# A nanobody against D-dopachrome decarboxylase

Target, D-dopachrome decarboxylase from Dermanyssoidea: MPLCVLRTNLRHSAFGEDFHRLFSKCVADALNKPHEKVTVVLENEANMSRGGSKESTVWLTIESVGVFSAEKNKQISQTLRAHLRNLILVPENRVVITLRDLPKDELV

Starting nanobody, numbered sequentially along its chain: QVQLVESGGGLVQAGGSLRLSCAASGFTSSNFTIAWYRQAPGKEREWVAAIQLGEGRTKYADSVKGRFTISRDNAKNTVYLQMNSLKPEDTAVYYCYVYALKHYWGQGTQVTVSA

This is the structural model for those sequences.
């Protein structure tokens, strides 16, 4: 069950009405998990920066069971950066992704 | 069903201009992002520019910034890519693209820029 928190300084208006449906599908496909098991929290209009710049930025955190490895993480991050560029127009080099593998016992 | 049809490709001399069109249909929402990609022979497909239809925000690859302009005509459901100051390295097949639960690609239109 992927748990996603997307933090960004983008305004509410930068997100289309379909964003949650589209982005959760992007995550599901990237992780090979059921779409209905993906949870997304959007924290927009955050006071944040990257490299000292307040330009458009995303910090995406994903926790999930049994889908992360060094090899898979490279492909997952490339895929999700491309999707975020296409969905909300954030440059790939301003997307920070942290991936946390959860023990099966800790997702209840 | 989403359908994308590109047009406007052709042969042009370096320094010239072309305008590509992407006619889009089958959307149930006005909030999609439509992107242009290009693929030169023997190279990987490269993102060029995109426009978010709802807010109208645009972004460009560094290689085309200042030369290409993406725009839309709401009444015609059409996205345009105005390409100015064309260079031989802009030679490629140009595709429009949208993600709407699936990857939708147009058929592509050839742009050839001669020296």
């Amino acid at each position: 069950m992927p748990l996603c928190v997307l933090r960004t300084n983008l305004r509410h208006s930068a997100f289309g009405e379909d964003f949650h449906r589209l982005f959760s599908k992007c995550v599901a496909d990237a992780l090979n998990k059921p779409h209905e098991k993906v949870t997304v929290v959007l924290e927009n209009e955050a006071n944040m920066s990257r490299g000292g710049s307040k330009e458009s930025t995303v910090w995406l955190t994903i926790e999930s069971v049994g889908v992360f490895s060094a090899e898979k993480n490279k492909q997952i991050s490339q895929t999700l950066r491309a999707h975020l560029r296409n969905l909300i127009l954030v440059p790939e080099n301003r997307v920070v992704i942290t991936l946390r593998d959860l023990p099966k016992d800790e997702l209840v | 069903q989403v359908q994308l049809v590109e047009s406007g490709g052709g042969l042009v001399q370096a320094g010239g201009s072309l305008r590509l069109s992407c006619a889009a249909s089958g959307f149930t929402s006005s909030n999609f992002t439509i992107a242009w990609y290009r693929q030169a022979p023997g190279k990987e497909r490269e993102w060029v520019a995109a426009i978010q239809l709802g807010e109208g925000r645009t972004k460009y690859a560094d290689s085309v910034k200042g030369r290409f302009t993406i725009s839309r005509d709401n009444a015609k459901n059409t996205v345009y890519l105005q390409m100015n100051s064309l260079k031989p390295e802009d030679t490629a097949v140009y595709y429009c693209y949208v993600y709407a639960l699936k990857h939708y690609w147009g058929q592509g239109t050839q742009v050839t820029v001669s020296a």

All structures and outcomes here are computed predictions, and none is measured in an experiment.

## The CDR loops

Trial 1 combines R57Y in CDR2 with L101I in CDR3. Binder R57 hydrogen-bonds to the backbone of target I88 and rests against L89, while binder L101 lies on the target helix bearing R21, L22 and K25. Predicted affinity decreases sharply, and the binder cannot be placed reliably. Losing the arginine's hydrogen bond may contribute, but the changes cannot be separated. Both are dropped.

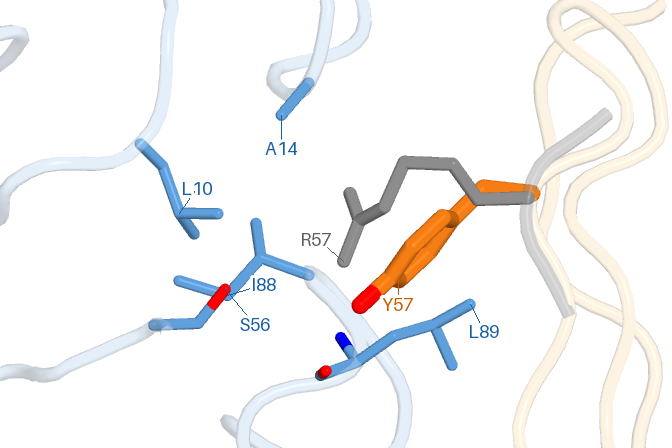
R57Y laid onto the earlier pose, with the old side chain gray, the new one orange and target residues, including I88 and L89, blue. Throughout, dashed lines are the polar contacts of just the one model drawn; the description keeps to bonds found in a majority of the models.

Trial 2 pairs S29F in CDR1 with R57F. The serine only grazes target E17 and D18, and the arginine meets I88 and L89. The pair greatly impairs predicted binding and leaves no dependable pose. An aromatic ring at position 57 is common to both trials so far, making it the likelier cause.

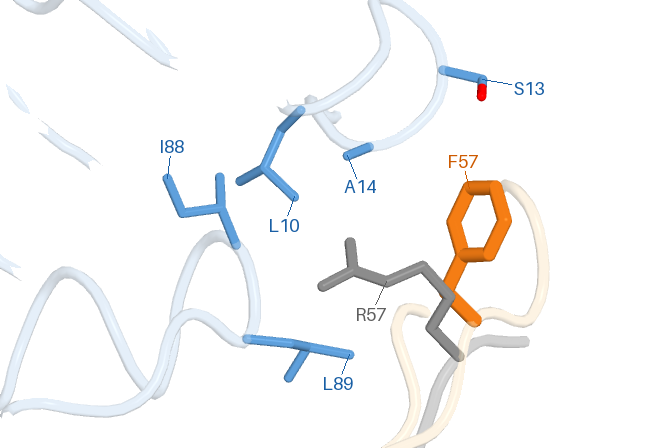
R57F beside target A14, I88 and L89.

Trial 3 makes Y99K in CDR3, where the tyrosine sits against target L22, C26 and H83. Predicted affinity falls steeply, and the pose becomes uncertain. This largely nonpolar patch probably cannot repay the cost of stripping water from a charged lysine.

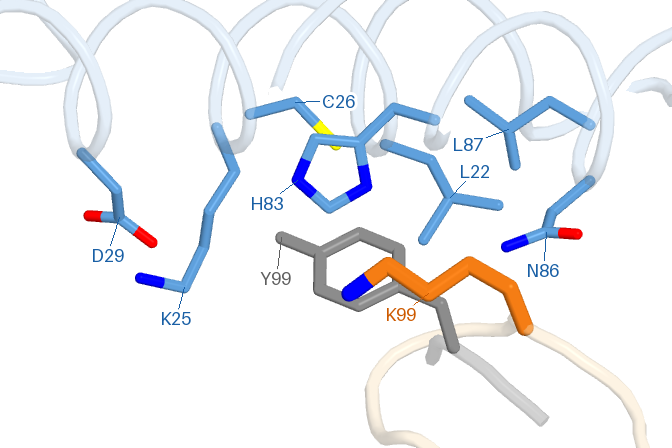
Y99K among target L22, C26, H83 and L87.

Trial 4 makes T33V in CDR1. The threonine touches target N86 and hydrogen-bonds to the backbone of N86 and L87. The change is predicted to improve binding and enters the working design. Valine, similar in size but with a methyl replacing the hydroxyl, contacts target N86, L87, I88 and L89, suggesting that a snug nonpolar fit outweighs the lost hydrogen bonds. Binder E55 also gains contact with target A14, binder Y99 reaches target L87, and binder Y97 hydrogen-bonds to target N86. Binder R57 no longer rests on target L89.

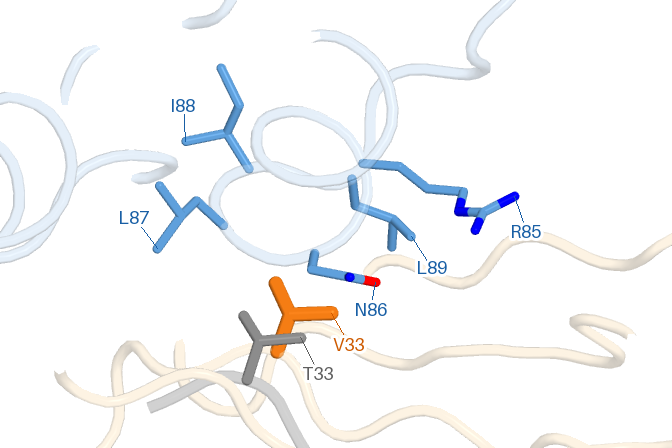
T33V against target N86, L87, I88 and L89.

Trial 5 introduces N31D at a CDR1 residue that touches target G16. Predicted affinity decreases greatly. The aspartate keeps that contact and adds a hydrogen bond to the target E17 backbone, but sits near the negative charge of D18, so repulsion is the likely cost. Binder V33 also loses target L87, and binder Q52 loses target A14.

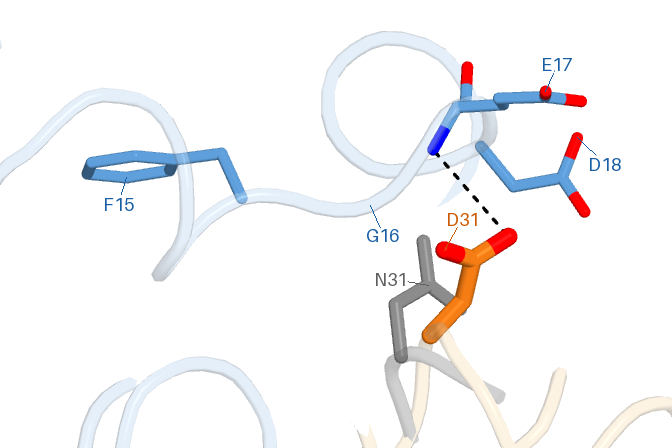
N31D near target G16, E17 and D18.

Trial 6 combines A50D and I51A in CDR2, where both residues only brush target L89. Binding is predicted to be severely impaired, and no reliable complex emerges. A charge beside the leucine may be costly, or shortening the isoleucine may loosen the nanobody's own core.

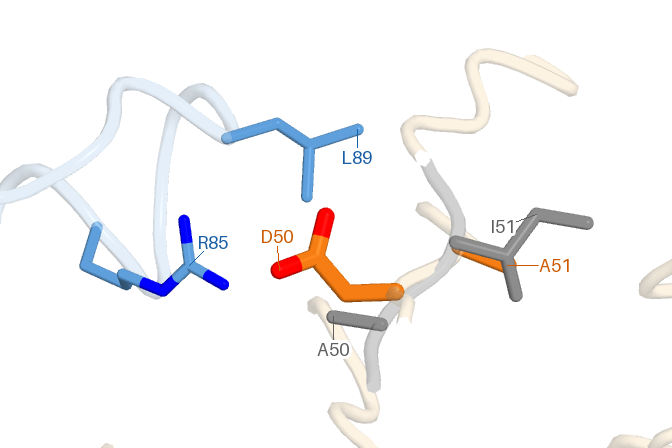
A50D and I51A with target R85 and L89.

## Around target H83 to L89

Trial 7 makes V33Y, replacing the valine that lies along target N86 to L89. Predicted affinity drops sharply, with no trustworthy pose. The ring is probably too large for this space.

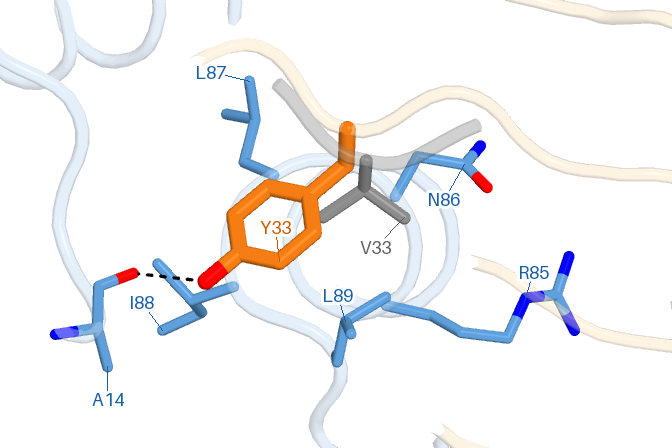
V33Y beside target N86, L87, I88 and L89.

Trial 8 tries V33L against the same target stretch. This too is predicted to impair binding greatly, and the binder's placement is uncertain. Because leucine is nonpolar like valine, the result points to size and shape as the constraint. V33 stays.

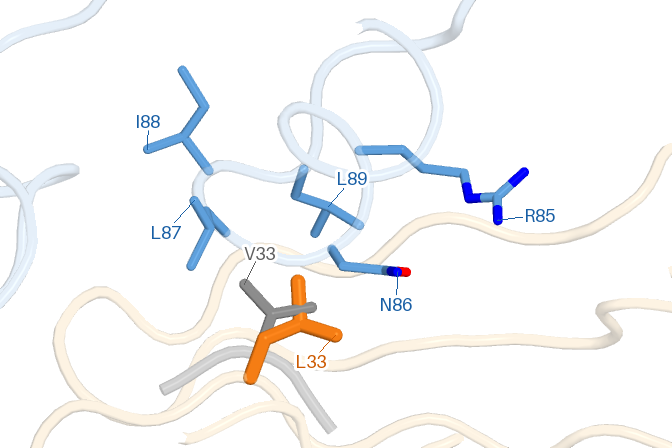
V33L facing target N86, L87, I88 and L89.

Trial 9 makes Y99V, removing a ring that now touches target L22, C26, H83 and L87. Predicted affinity is essentially unchanged, and the working design keeps its tyrosine. Valine retains the target leucines, which may be the contacts that matter most here. Elsewhere, binder Q52 gains a hydrogen bond to the target S13 backbone, while binder N31, V33 and Y37 lose contacts.

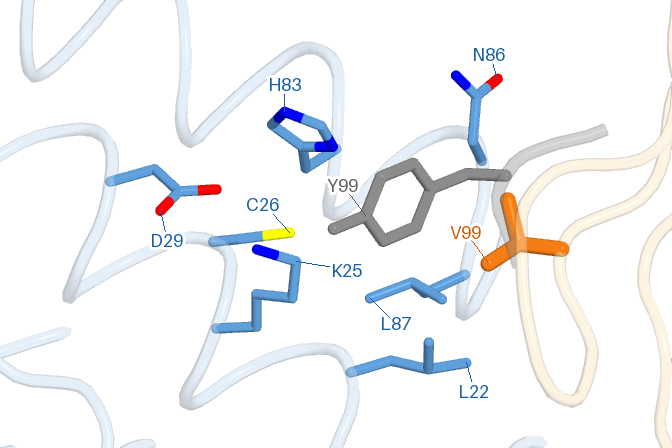
Y99V among target L22, C26, H83 and L87.

Trial 10 makes Y97G in CDR3, removing a side chain that leans on and hydrogen-bonds to target N86. Predicted binding stays about level, and the change is not adopted. Glycine has no lasting target contact, and binder N31 and V33 lose some of theirs. New contacts may compensate: binder A50 and Q52 settle against target L89, and Q52 also bonds to the target S13 backbone.

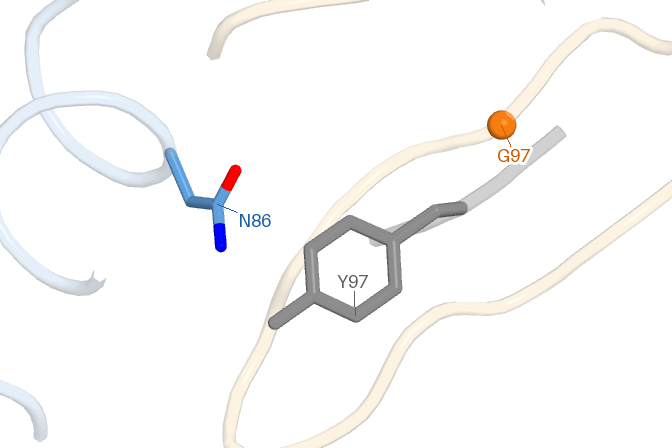
Y97G next to target N86.

## CDR2 and CDR3

Trial 11 pairs A50I with Q52R. The alanine skims target L89, while the glutamine touches target A14 and hydrogen-bonds to its backbone. A large decrease in predicted affinity follows, without a credible pose. Both replacements are bigger, so crowding is plausible, though neither can be blamed alone.

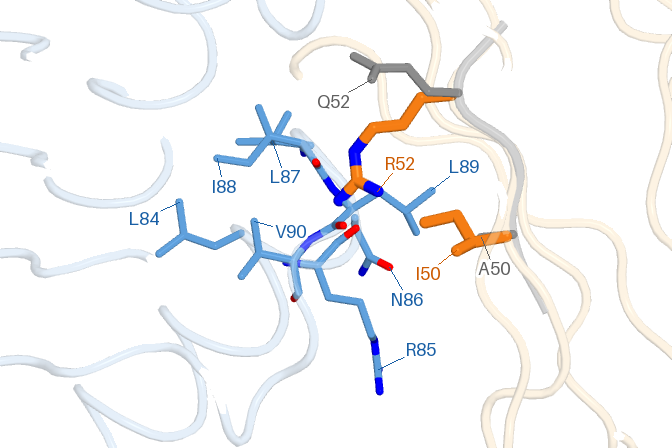
Q52R and A50I laid onto the earlier pose, near target R85 to L89.

Trial 12 makes R57T. In the working design, the arginine hydrogen-bonds to the backbone of target I88 and L89. Predicted affinity decreases. Threonine touches L89 but appears too short to reach the backbone, and binder E55 and Y99 lose target A14 and L87, respectively. Together with the aromatic replacements, this suggests a need for a long hydrogen-bond donor.

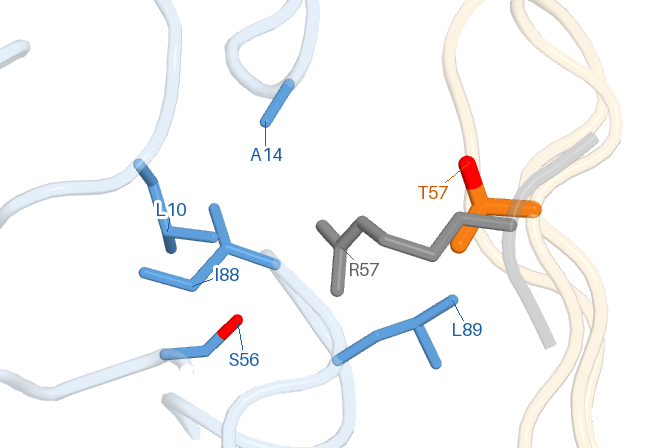
R57T beside target A14, I88 and L89.

Trial 13 places L101Y where the leucine meets target R21, L22 and K25. There is little effect on predicted binding, so leucine is retained. The tyrosine keeps R21 and L22 but not K25, implying that this helix surface has room for a larger side chain without rewarding it.

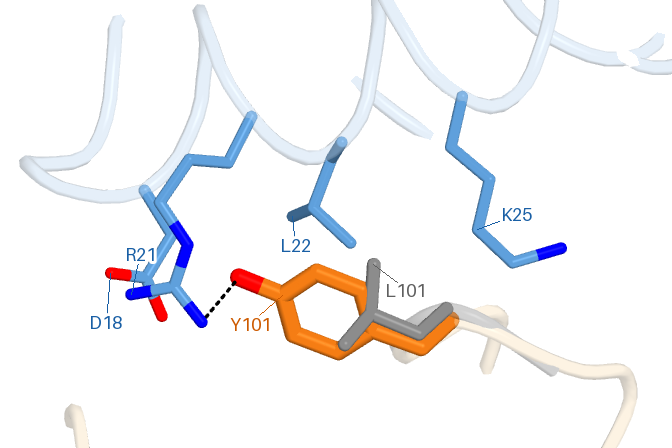
L101Y over target R21, L22 and K25.

Trial 14 makes Y99D, again replacing the ring against target L22, C26, H83 and L87. The change is predicted to impair binding. Aspartate hydrogen-bonds to H83 and touches L87, but gives up L22 and C26. Charge again seems ill suited to this patch, though the new bond may explain why the penalty is milder than with lysine.

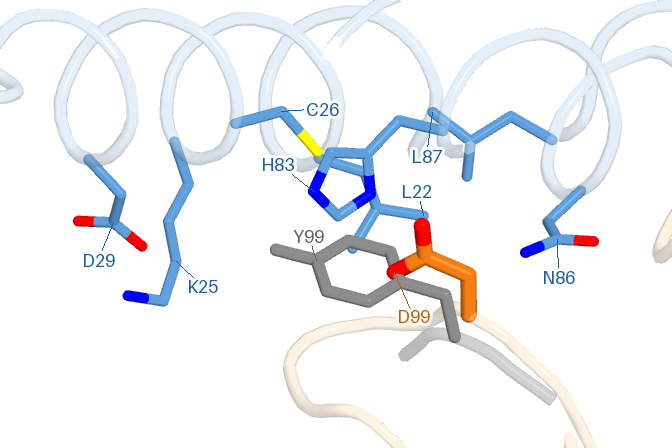
Y99D among target L22, C26, H83 and L87.

Trial 15 introduces T58P at a CDR2 residue in only glancing contact with target L89. Predicted affinity decreases markedly. Proline's contact is just as faint, but Y37 in the binder framework loses its hydrogen bond to target N86. The local contacts do not explain so large an effect; proline, being rigid and lacking a backbone NH, may distort the strand.

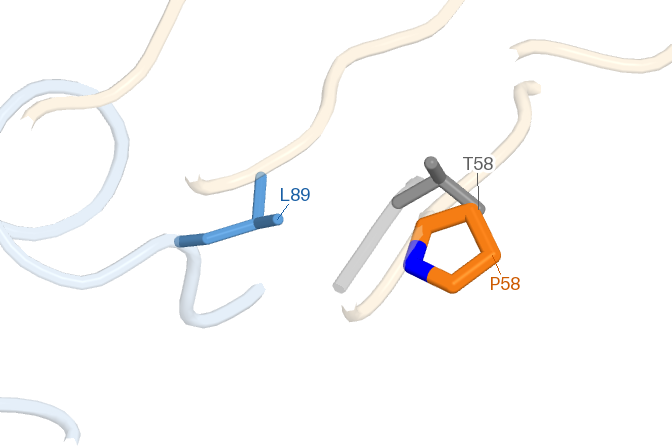
T58P near target L89.

Trial 16 combines Y99L and L101M. The tyrosine contacts target L22, C26, H83 and L87, and the leucine contacts target R21, L22 and K25. Predicted affinity increases, and both changes join the working design. Binder L99 nestles against target H83, N86 and L87, and binder M101 preserves the contacts with target R21, L22 and K25. Binder Y37 loses a hydrogen bond to target R85. These flexible nonpolar side chains may fit the helices better, but neither change is tested alone.

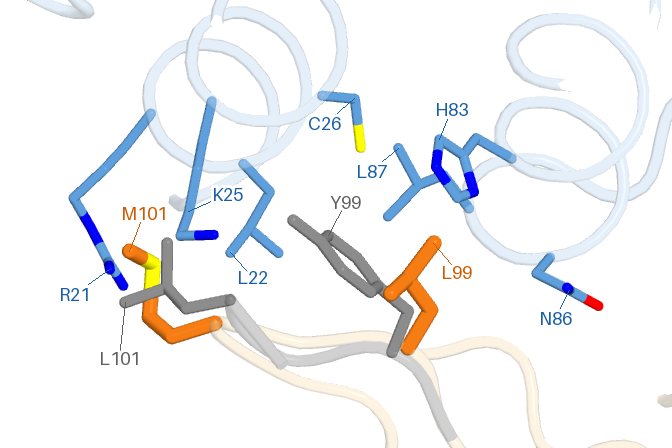
Y99L and L101M with target R21, L22, K25, H83, N86 and L87.

Trial 17 makes Q52H. In the current working design, the glutamine hydrogen-bonds to the backbone of target S13. Binding is predicted to improve, and the change is carried forward. Histidine rests on target A14 and hydrogen-bonds to its backbone. Glutamine makes similar contacts in earlier designs, so the compact, less flexible histidine may simply hold them more steadily.

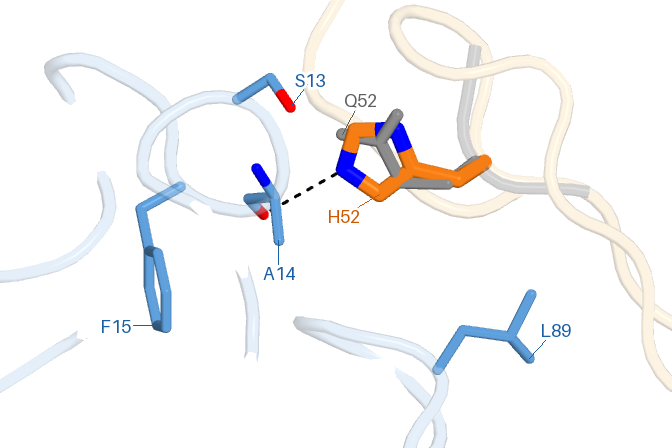
Q52H beside target S13, A14 and F15.

Trial 18 makes Y97N, replacing the tyrosine that touches and hydrogen-bonds to target N86. Predicted affinity decreases, so Y97 stays. Asparagine forms no persistent target contact. That loss alone is an incomplete explanation, since glycine is tolerated here in an earlier working design, perhaps because compensating contacts appear only in that case.

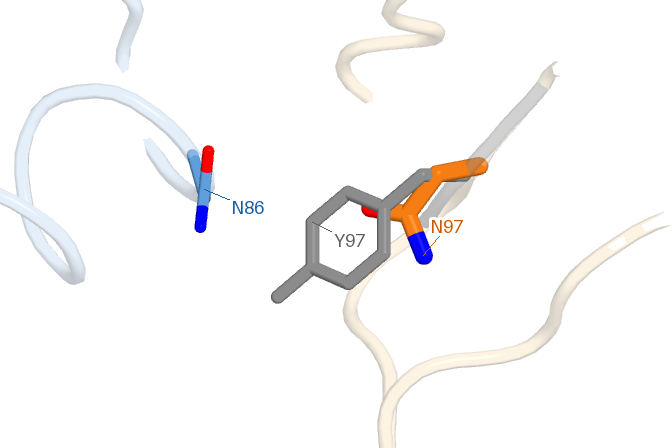
Y97N next to target N86.

## The whole interface

The best design, from trial 17, carries T33V, Q52H, Y99L and L101M, and its predicted binding is far better than that of the start.

Final nanobody: QVQLVESGGGLVQAGGSLRLSCAASGFTSSNFVIAWYRQAPGKEREWVAAIHLGEGRTKYADSVKGRFTISRDNAKNTVYLQMNSLKPEDTAVYYCYVLAMKHYWGQGTQVTVSA

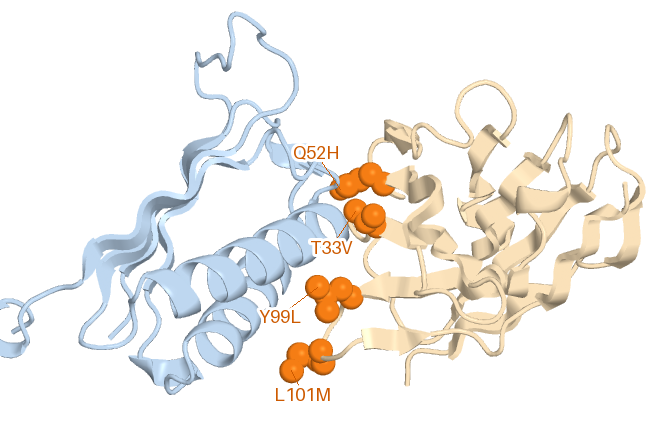
The final complex, with the target pale blue, the binder pale orange and side chains that differ from the start as orange spheres.

The predictions favor a binder that fits closely along target H83 to L89. They prefer a small, branched, nonpolar valine at binder position 33 and an arginine at 57 that reaches the backbone of target I88 and L89. Around these, binder Y37 and Y97 hydrogen-bond to target N86, binder W47 lies against target R85, and binder K59 against target L89 and P91.

On the target helices, the predictions favor uncharged, largely nonpolar side chains at binder positions 99 and 101, with leucine and methionine the best pair tried. At the target's S13 to G16 stretch, they favor hydrogen bonding to the backbone, through histidine at binder position 52 and neutral asparagine at 31, alongside binder E55.

They disfavor extra bulk at binder position 33, either charge at 99, a negative charge at 31 near target D18, proline at 58 and loss of the arginine at 57. Replacing binder A50 also looks risky, though that evidence comes only from paired changes.